Mutations in a nanobody against a DivIVA domain-containing protein

Target, a DivIVA domain-containing protein from Streptosporangiaceae: MRDRHLVDDVNEPASRYAFDVVMRGYDRHLVHDLLQRVEKTLTGTANELERITPDAIRMAKLKVAFRGYHRSQVDAALLDCVRRLEKA

Starting nanobody: EVQLVESGGGLVQAGESLRLSCAASGSTSGISFTGWYRQPPGKQREGVAAIDRADITSYAESVKGRFAISKANAKNTVYLQMNSLRPEDTAVYYCKVTVNGRDYWGQGTQVTVSS

Predicted complex (target, then binder):
């Protein structure tokens, strides 16, 4: 049985995405960092170097960790991020 | 606590290349974002290039196609390959890392490009 785990950062507002922690999922720090850059870009708080594009997300290579976020759930979230960035 | 040492700066002719290195030591496992910044003479510090933990890179428009950032995680080192250098690239180059939302800066390395 898998417990759902929200993107876990006490300094962020309530998370838009929730992921299960599973064996051999995407590295949780990499997922958190990427989603944070997306939110900074969407809210206009990213500087020139922090800004991220839809193509950068599509080309990102998230490493797998012994315990990480469920890959297909993260992939779906990243697709949503791409759609959000393209609408902005 | 993170300490950064830049190296590889120097005096070169326009059109030549340099490779800068930024070696990180201390509590480096939490580095989420590494960037190169530069301060031209008499100007404010500006962003040049960055790489995040997932190897996503970003570049200032003025250096795209000429500069490349990369990292060697086993050495805790980030590189800036600077090709086709121009006199306008003359600056002190600084490495910055972000760890848990806190920024750490190196002392800088001088790059001077003569015409």
């Amino acid at each position: 049985m898998r417990d759902r785990h929200l993107v876990d950062d006490v300094n962020e507002p309530a998370s838009r995405y929730a992921f299960d922690v599973v064996m051999r999922g995407y590295d949780r720090h990499l997922v958190h960092d990427l989603l944070q850059r997306v939110e900074k870009t969407l809210t206009g708080t990213a500087n020139e170097l922090e800004r991220i594009t839809p193509d950068a997300i599509r080309m990102a290579k998230l490493k797998v960790a012994f315990r990480g976020y469920h890959r297909s759930q993260v992939d779906a979230a990243l697709l949503d991020c791409v759609r959000r960035l393209e609408k902005a | 606590e993170v300490q950064l040492v830049e190296s590889g700066g120097g005096l070169v002719q326009a059109g030549e290349s340099l490779r800068l290195s930024c070696a990180a030591s201390g509590s480096t496992s939490g580095i989420s974002f590494t960037g190169w910044y530069r301060q031209p003479p008499g100007k404010q510090r500006e962003g040049v290039a960055a790489i995040d933990r997932a190897d996503i890179t970003s570049y200032a428009e003025s250096v795209k196609g000429r500069f490349a950032i990369s990292k060697a995680n086993a050495k805790n080192t980030v590189y800036l390959q600077m090709n086709s250098l121009r006199p306008e690239d003359t600056a002190v180059y600084y490495c910055k890392v972000t760890v848990n939302g806190r920024d750490y800066w190196g002392q800088g390395t001088q790059v001077t490009v003569s015409s």

The site combines a helical surface of the target, including L30, D33, L34 and R37, with loop residues N47 to I52 and A60 to L62. Both chains are numbered sequentially, with no antibody numbering scheme. Every structure and outcome here is a computed prediction, and no binding has been measured.

CDR2 supplies most of the starting interface. Binder D52 and R53 form salt bridges with target R37 and D33, respectively. Binder A54 touches target L30, and binder I56 lies against target L34, I52 and A60. Binder F33, Y37, A50 and S58 gather around target L49. Each mutant is made from, and compared with, the working design, meaning the best so far. Mutations always refer to the binder.

S58N, in CDR2, is predicted to bind about as well as the starting design. The serine hydrogen-bonds to target R37 and to the backbone of target L49. Asparagine keeps the R37 bond and still rests against L49, but its backbone partner becomes target R51. One small, neutral polar group seems to substitute for another, and S58 stays.

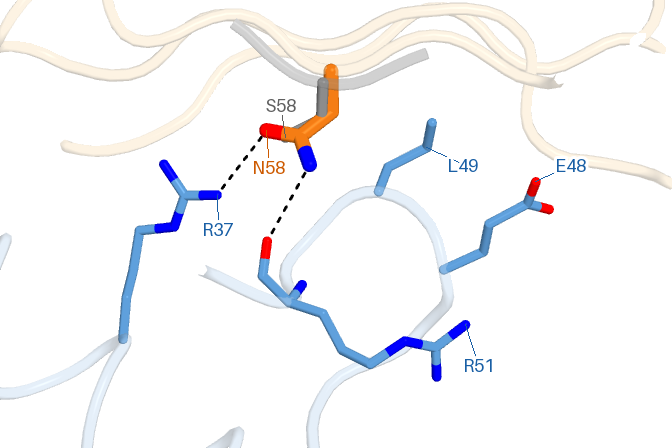
S58N near target R37, L49 and R51, with the old side chain gray, the new one orange and target residues blue. These views use one predicted model apiece and draw its polar contacts as dashes; a bond that most other predictions lack is treated as absent in the text.

F33D/I56L/Y59W is predicted to bind far worse. The model cannot place this mutant reliably, so only the old contacts offer clues. Binder F33, in CDR1, lies against target L49 and E50, and aspartate would replace that ring with a negative charge beside a glutamate. This is a plausible cause, though the mutant also reshapes the hydrophobic contact at binder 56 and enlarges Y59, which only grazes target L49.

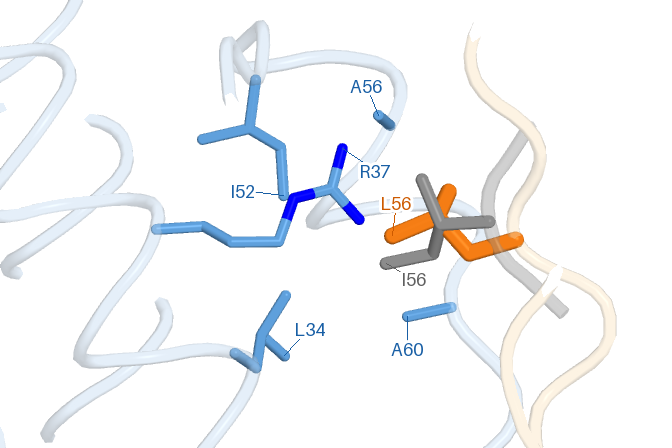
I56L with target L34, R37, I52, A56 and A60.

With A50I, the nanobody is much less likely to bind, by the model, and has no dependable docked position. The methyl group of this CDR2 alanine sits against target L49. Isoleucine is chemically suited to a leucine neighbor, so the likely problem is space: a branched side chain may fill the room that L49 needs.

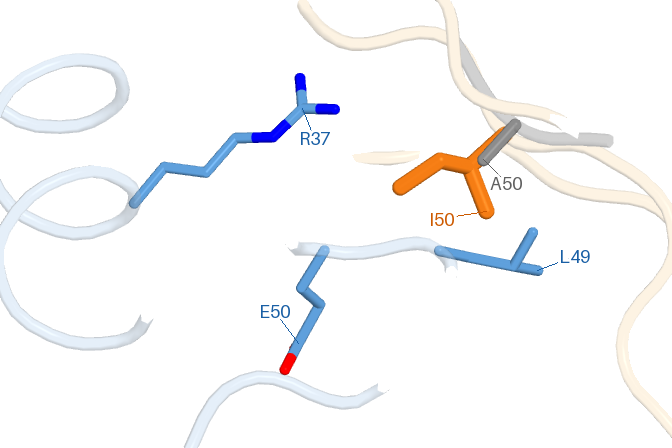
A50I with target R37, L49 and E50.

S32M/D52T/A54T is predicted to bind far worse, and its placement is uncertain. Binder S32, in CDR1, has only a faint contact with target D33. D52T removes the charge that pairs with target R37, while A54T brings a hydroxyl up to the nonpolar target L30. Either could be costly, and the mutant does not separate them from S32M.

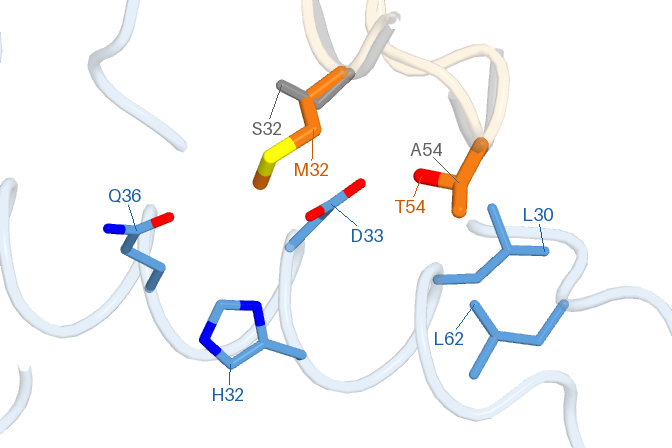
A54T and S32M, overlaid on the earlier design's pose, with target L30, D33, Q36 and L62.

S58E makes binding much less likely, by the model, and leaves no trustworthy complex. A glutamate near target R37 might look attractive, but the serine also bonds to the backbone of the target loop. Since asparagine is tolerated, the extra length or the negative charge probably fits badly beside a loop that already carries E48 and E50.

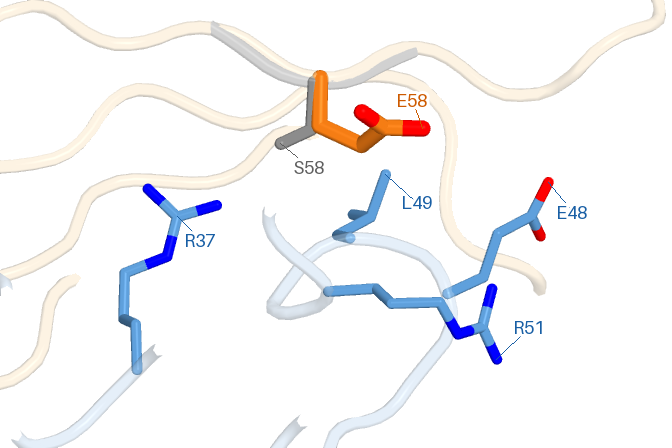
S58E, overlaid on the earlier design's pose, with target R37, E48, L49 and R51.

For F33S/R53T/Y59F, the prediction is much worse binding, with no settled arrangement of the chains. Serine cannot cover target L49 and E50 as the phenylalanine does. Threonine lacks the charge for the salt bridge from binder 53 to target D33, and the long stem that lies along target H29 and L30. Those losses seem more important than the hydroxyl removed from peripheral Y59, although none is tested alone.

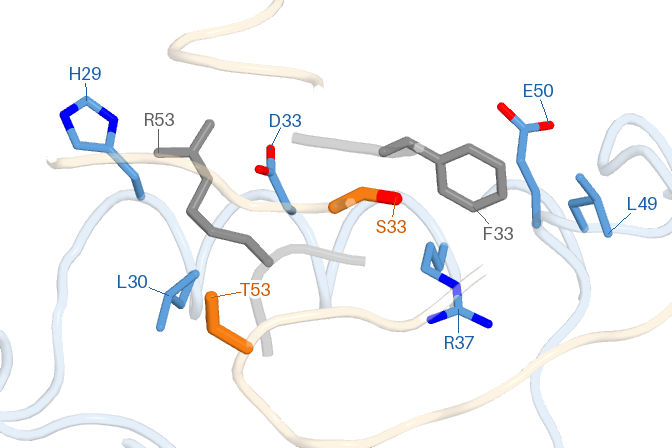
R53T and F33S with target H29, L30, D33, L49 and E50.

D52W/I56Y is also predicted to bind far worse. The model finds no convincing fit for it. Tryptophan gives up the salt bridge to target R37, and tyrosine puts a broad ring where isoleucine meets target L34, I52 and A60. Lost charge pairing and crowding are both reasonable explanations.

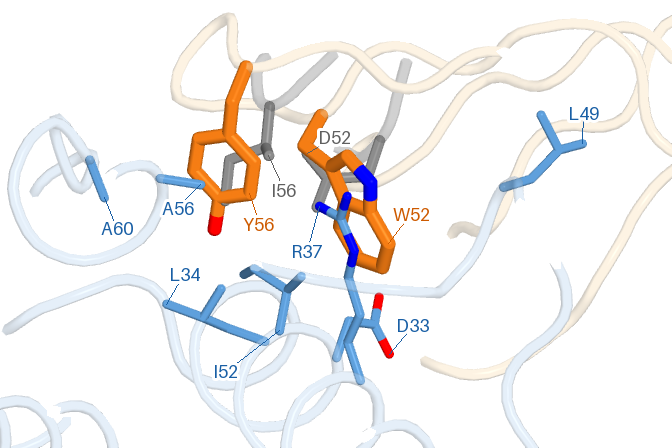
I56Y and D52W with target L34, R37, I52 and A60.

S32N/D52E/Y59L is much less likely to bind, by the model, which cannot dock it with any certainty. Binder S32 and Y59 make only marginal contacts, so suspicion falls on D52E. Glutamate keeps the charge but extends it by one carbon, which may spoil the geometry of the pair with target R37. The accompanying mutations leave that unproven.

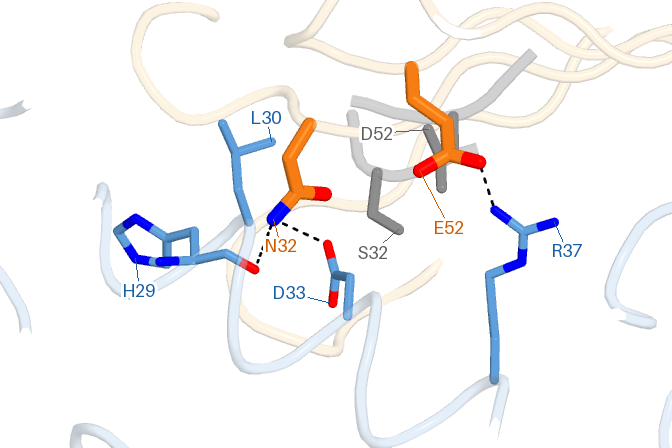
S32N and D52E with target H29, L30, D33 and R37.

A54L is predicted to bind better. The alanine reaches only target L30, whereas leucine also reaches target L34 and L62, joining a hydrophobic patch that spans helix and loop. Nearby, binder I56 loosens its hold on target I52 and A60. Covering the leucine patch apparently outweighs that loss, and the mutant becomes the working design.

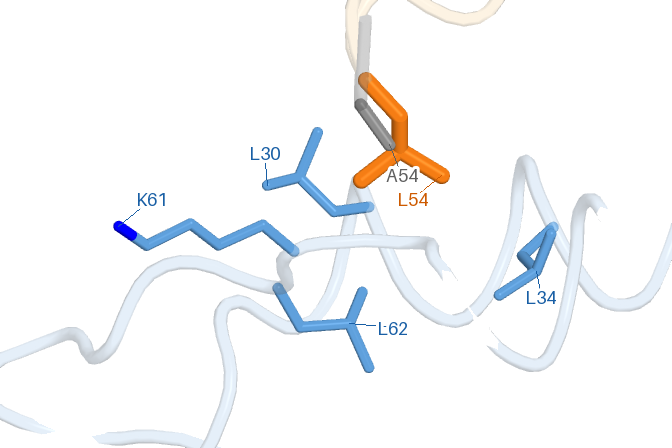
A54L with target L30, L34, K61 and L62.

Adding A50L/D52R gives far worse predicted binding and no reliable model of the complex. Leucine enlarges the small side chain against target L49, as isoleucine does in A50I. Arginine at binder 52 turns the attraction to target R37 into a likely repulsion. Either change might be enough by itself.

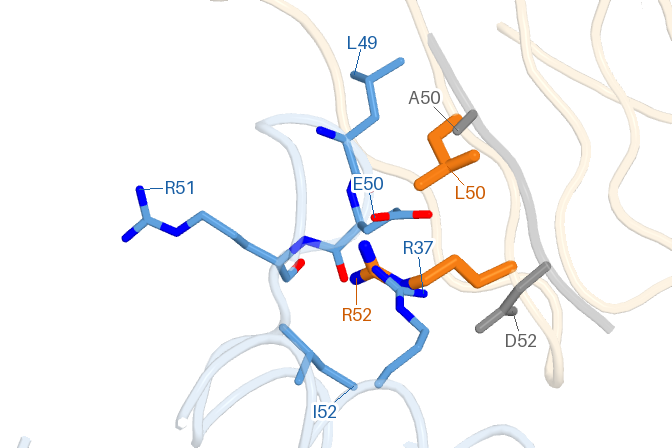
D52R and A50L, overlaid on the earlier design's pose, with target R37, L49 and E50.

F33M/I56L/K96Y is more likely to bind than the working design, by the model. Methionine keeps the contact with target E50 but gives up the one with L49. Binder L56 settles against target A60, where the isoleucine only brushes several residues. In CDR3, K96 has no lasting target contact, and the tyrosine just reaches target L49. The backbone of binder G47 also gains a hydrogen bond to target E48.

The gain may come from a better overall fit, but it cannot be assigned to one mutation. I56L is evidently acceptable in this setting, despite its part in F33D/I56L/Y59W. All three mutations join A54L in the working design.

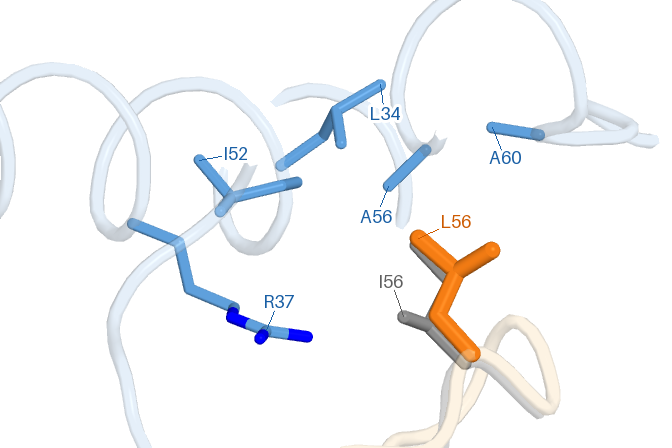
I56L with target L34, R37, I52, A56 and A60.

S32Q/R53K/S58G is predicted to bind worse. Glutamine gains a hydrogen bond to target D33, but lysine loses the salt bridge to that residue, despite keeping its positive charge and its contact with target L30. Glycine gives up the serine's hydrogen bond to the backbone of target L49 and hardly meets that leucine. The backbone bond to target E48 passes from binder G47 to E61. The new bond at binder 32 does not appear to cover the losses.

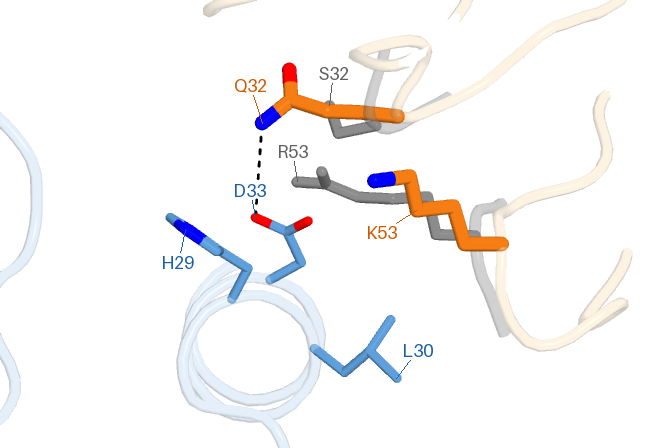
R53K and S32Q with target H29, L30 and D33.

By the model, M33W/R53N is much less likely to bind. Tryptophan touches more of the target than methionine, adding R37 and L49 to E50. Asparagine stays against target L30 but reduces the salt bridge with target D33 to a hydrogen bond. Binder L56 comes away from target A60, and the bond to target E48 again moves from binder G47 to E61. Weaker charge pairing and a shift caused by the large ring may both contribute, though the contacts do not fully explain so large a drop.

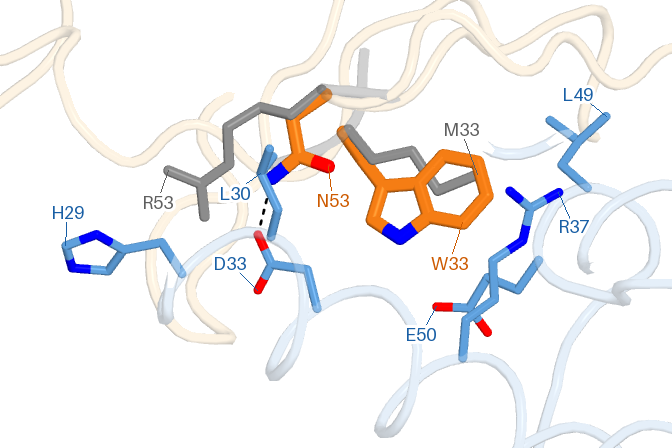
M33W and R53N with target L30, D33, R37, L49 and E50.

D52G/L54K is predicted to bind far worse, with no clear position on the target. Glycine removes the partner of target R37, and lysine brings a charge to the patch formed by target L30, L34 and L62. An ion pair and a hydrophobic contact are probably lost together.

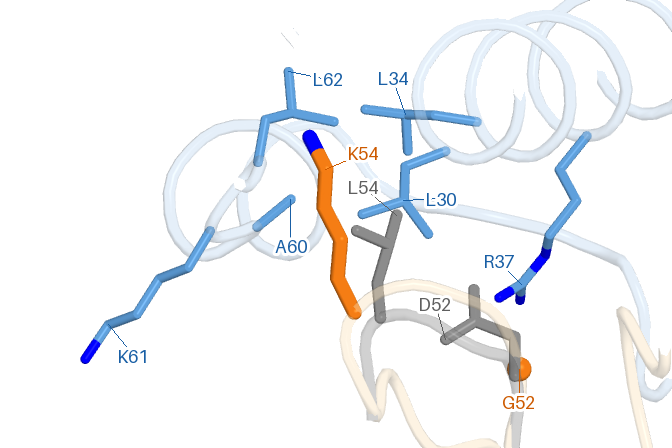
L54K and D52G, overlaid on the earlier design's pose, with target L30, L34, R37 and L62.

T28I leaves predicted binding essentially unchanged. Neither threonine nor isoleucine at this CDR1 position makes a steady contact with the target, so the added hydrophobic surface presumably has nothing to cover. The working design keeps T28.

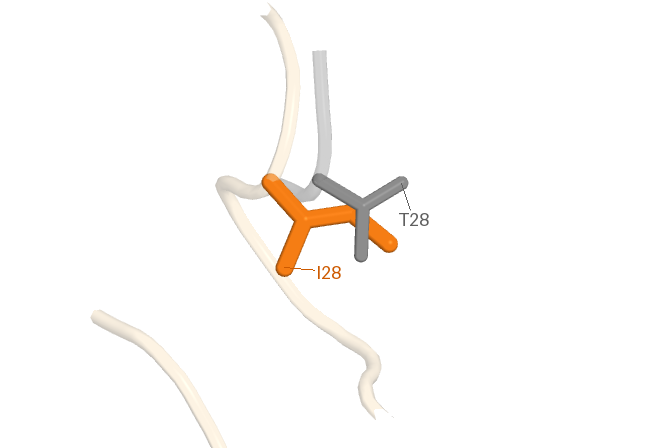
T28I, with no target residue near enough to be drawn.

S32Y/N100G is predicted to bind better. Where serine only skims target D33, tyrosine lies along target D33, Q36 and R37 and hydrogen-bonds to target E50. Its ring can cover the helix while its hydroxyl reaches the loop. Binder 100, in CDR3, has no steady contact before or after, so the tyrosine is the likelier source of the gain, although an indirect effect of the glycine is possible. Both mutations enter the working design.

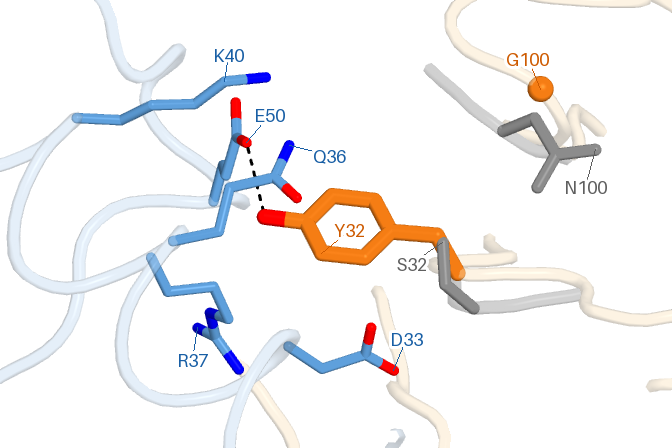
S32Y and N100G with target D33, Q36, R37, K40 and E50.

Y32E makes the nanobody much less likely to bind, by the model. The tyrosine's contacts with the helix and its bond to target E50 disappear, and glutamate forms no steady contact in their place. Target R37 and K40 are nearby, but so are the acidic D33 and E50, which may repel it. This single change supports the importance of Y32, and the tyrosine stays.

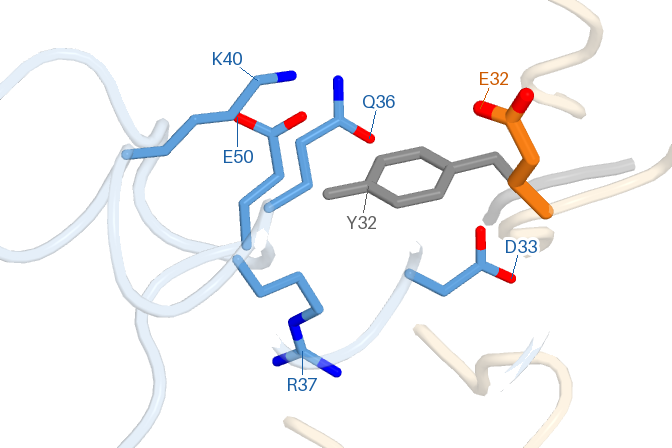
Y32E with target D33, Q36, R37, K40 and E50.

The best design overall carries S32Y/F33M/A54L/I56L/K96Y/N100G. It is predicted to bind far better than the starting nanobody, and the model is confident in its interface.

Final nanobody: EVQLVESGGGLVQAGESLRLSCAASGSTSGIYMTGWYRQPPGKQREGVAAIDRLDLTSYAESVKGRFAISKANAKNTVYLQMNSLRPEDTAVYYCYVTVGGRDYWGQGTQVTVSS

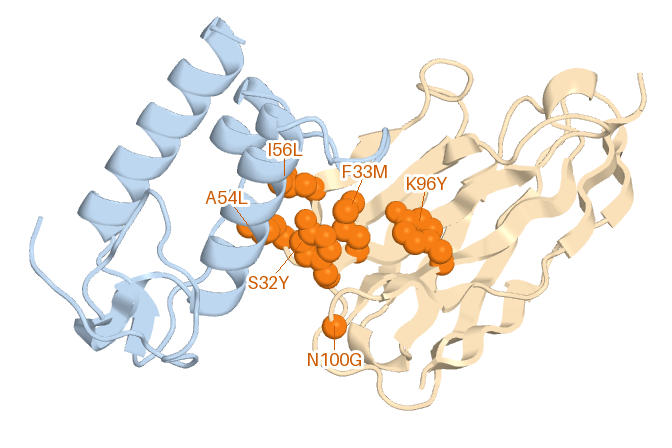
The final complex, with the target pale blue, the binder pale orange and side chains that differ from the start as orange spheres.

For this target, the predictions favor a charged pair in CDR2 with hydrophobic contacts beside it. Binder D52 pairs with target R37, and binder R53 with target D33. Every mutant that replaces either is predicted to bind worse, even when the charge is kept, though all of them carry other mutations. Binder 54 is best served by a leucine that covers target L30, L34 and L62, and an aliphatic side chain at binder 56 suits target A60.

Along the target loop, the predictions favor a small residue at binder 50, which meets target L49 together with binder Y37, and a short, neutral hydrogen-bonding side chain, serine or asparagine, at binder 58. In CDR1 they favor tyrosine at 32, spanning the target helix and E50, and a moderately sized nonpolar residue such as methionine at 33. The clearest things to avoid are bulk at binder 50 and glutamate at 32 or 58. Combined mutants also argue, less directly, against a small polar residue or tryptophan at 33, a charge at 54 and a large ring at 56.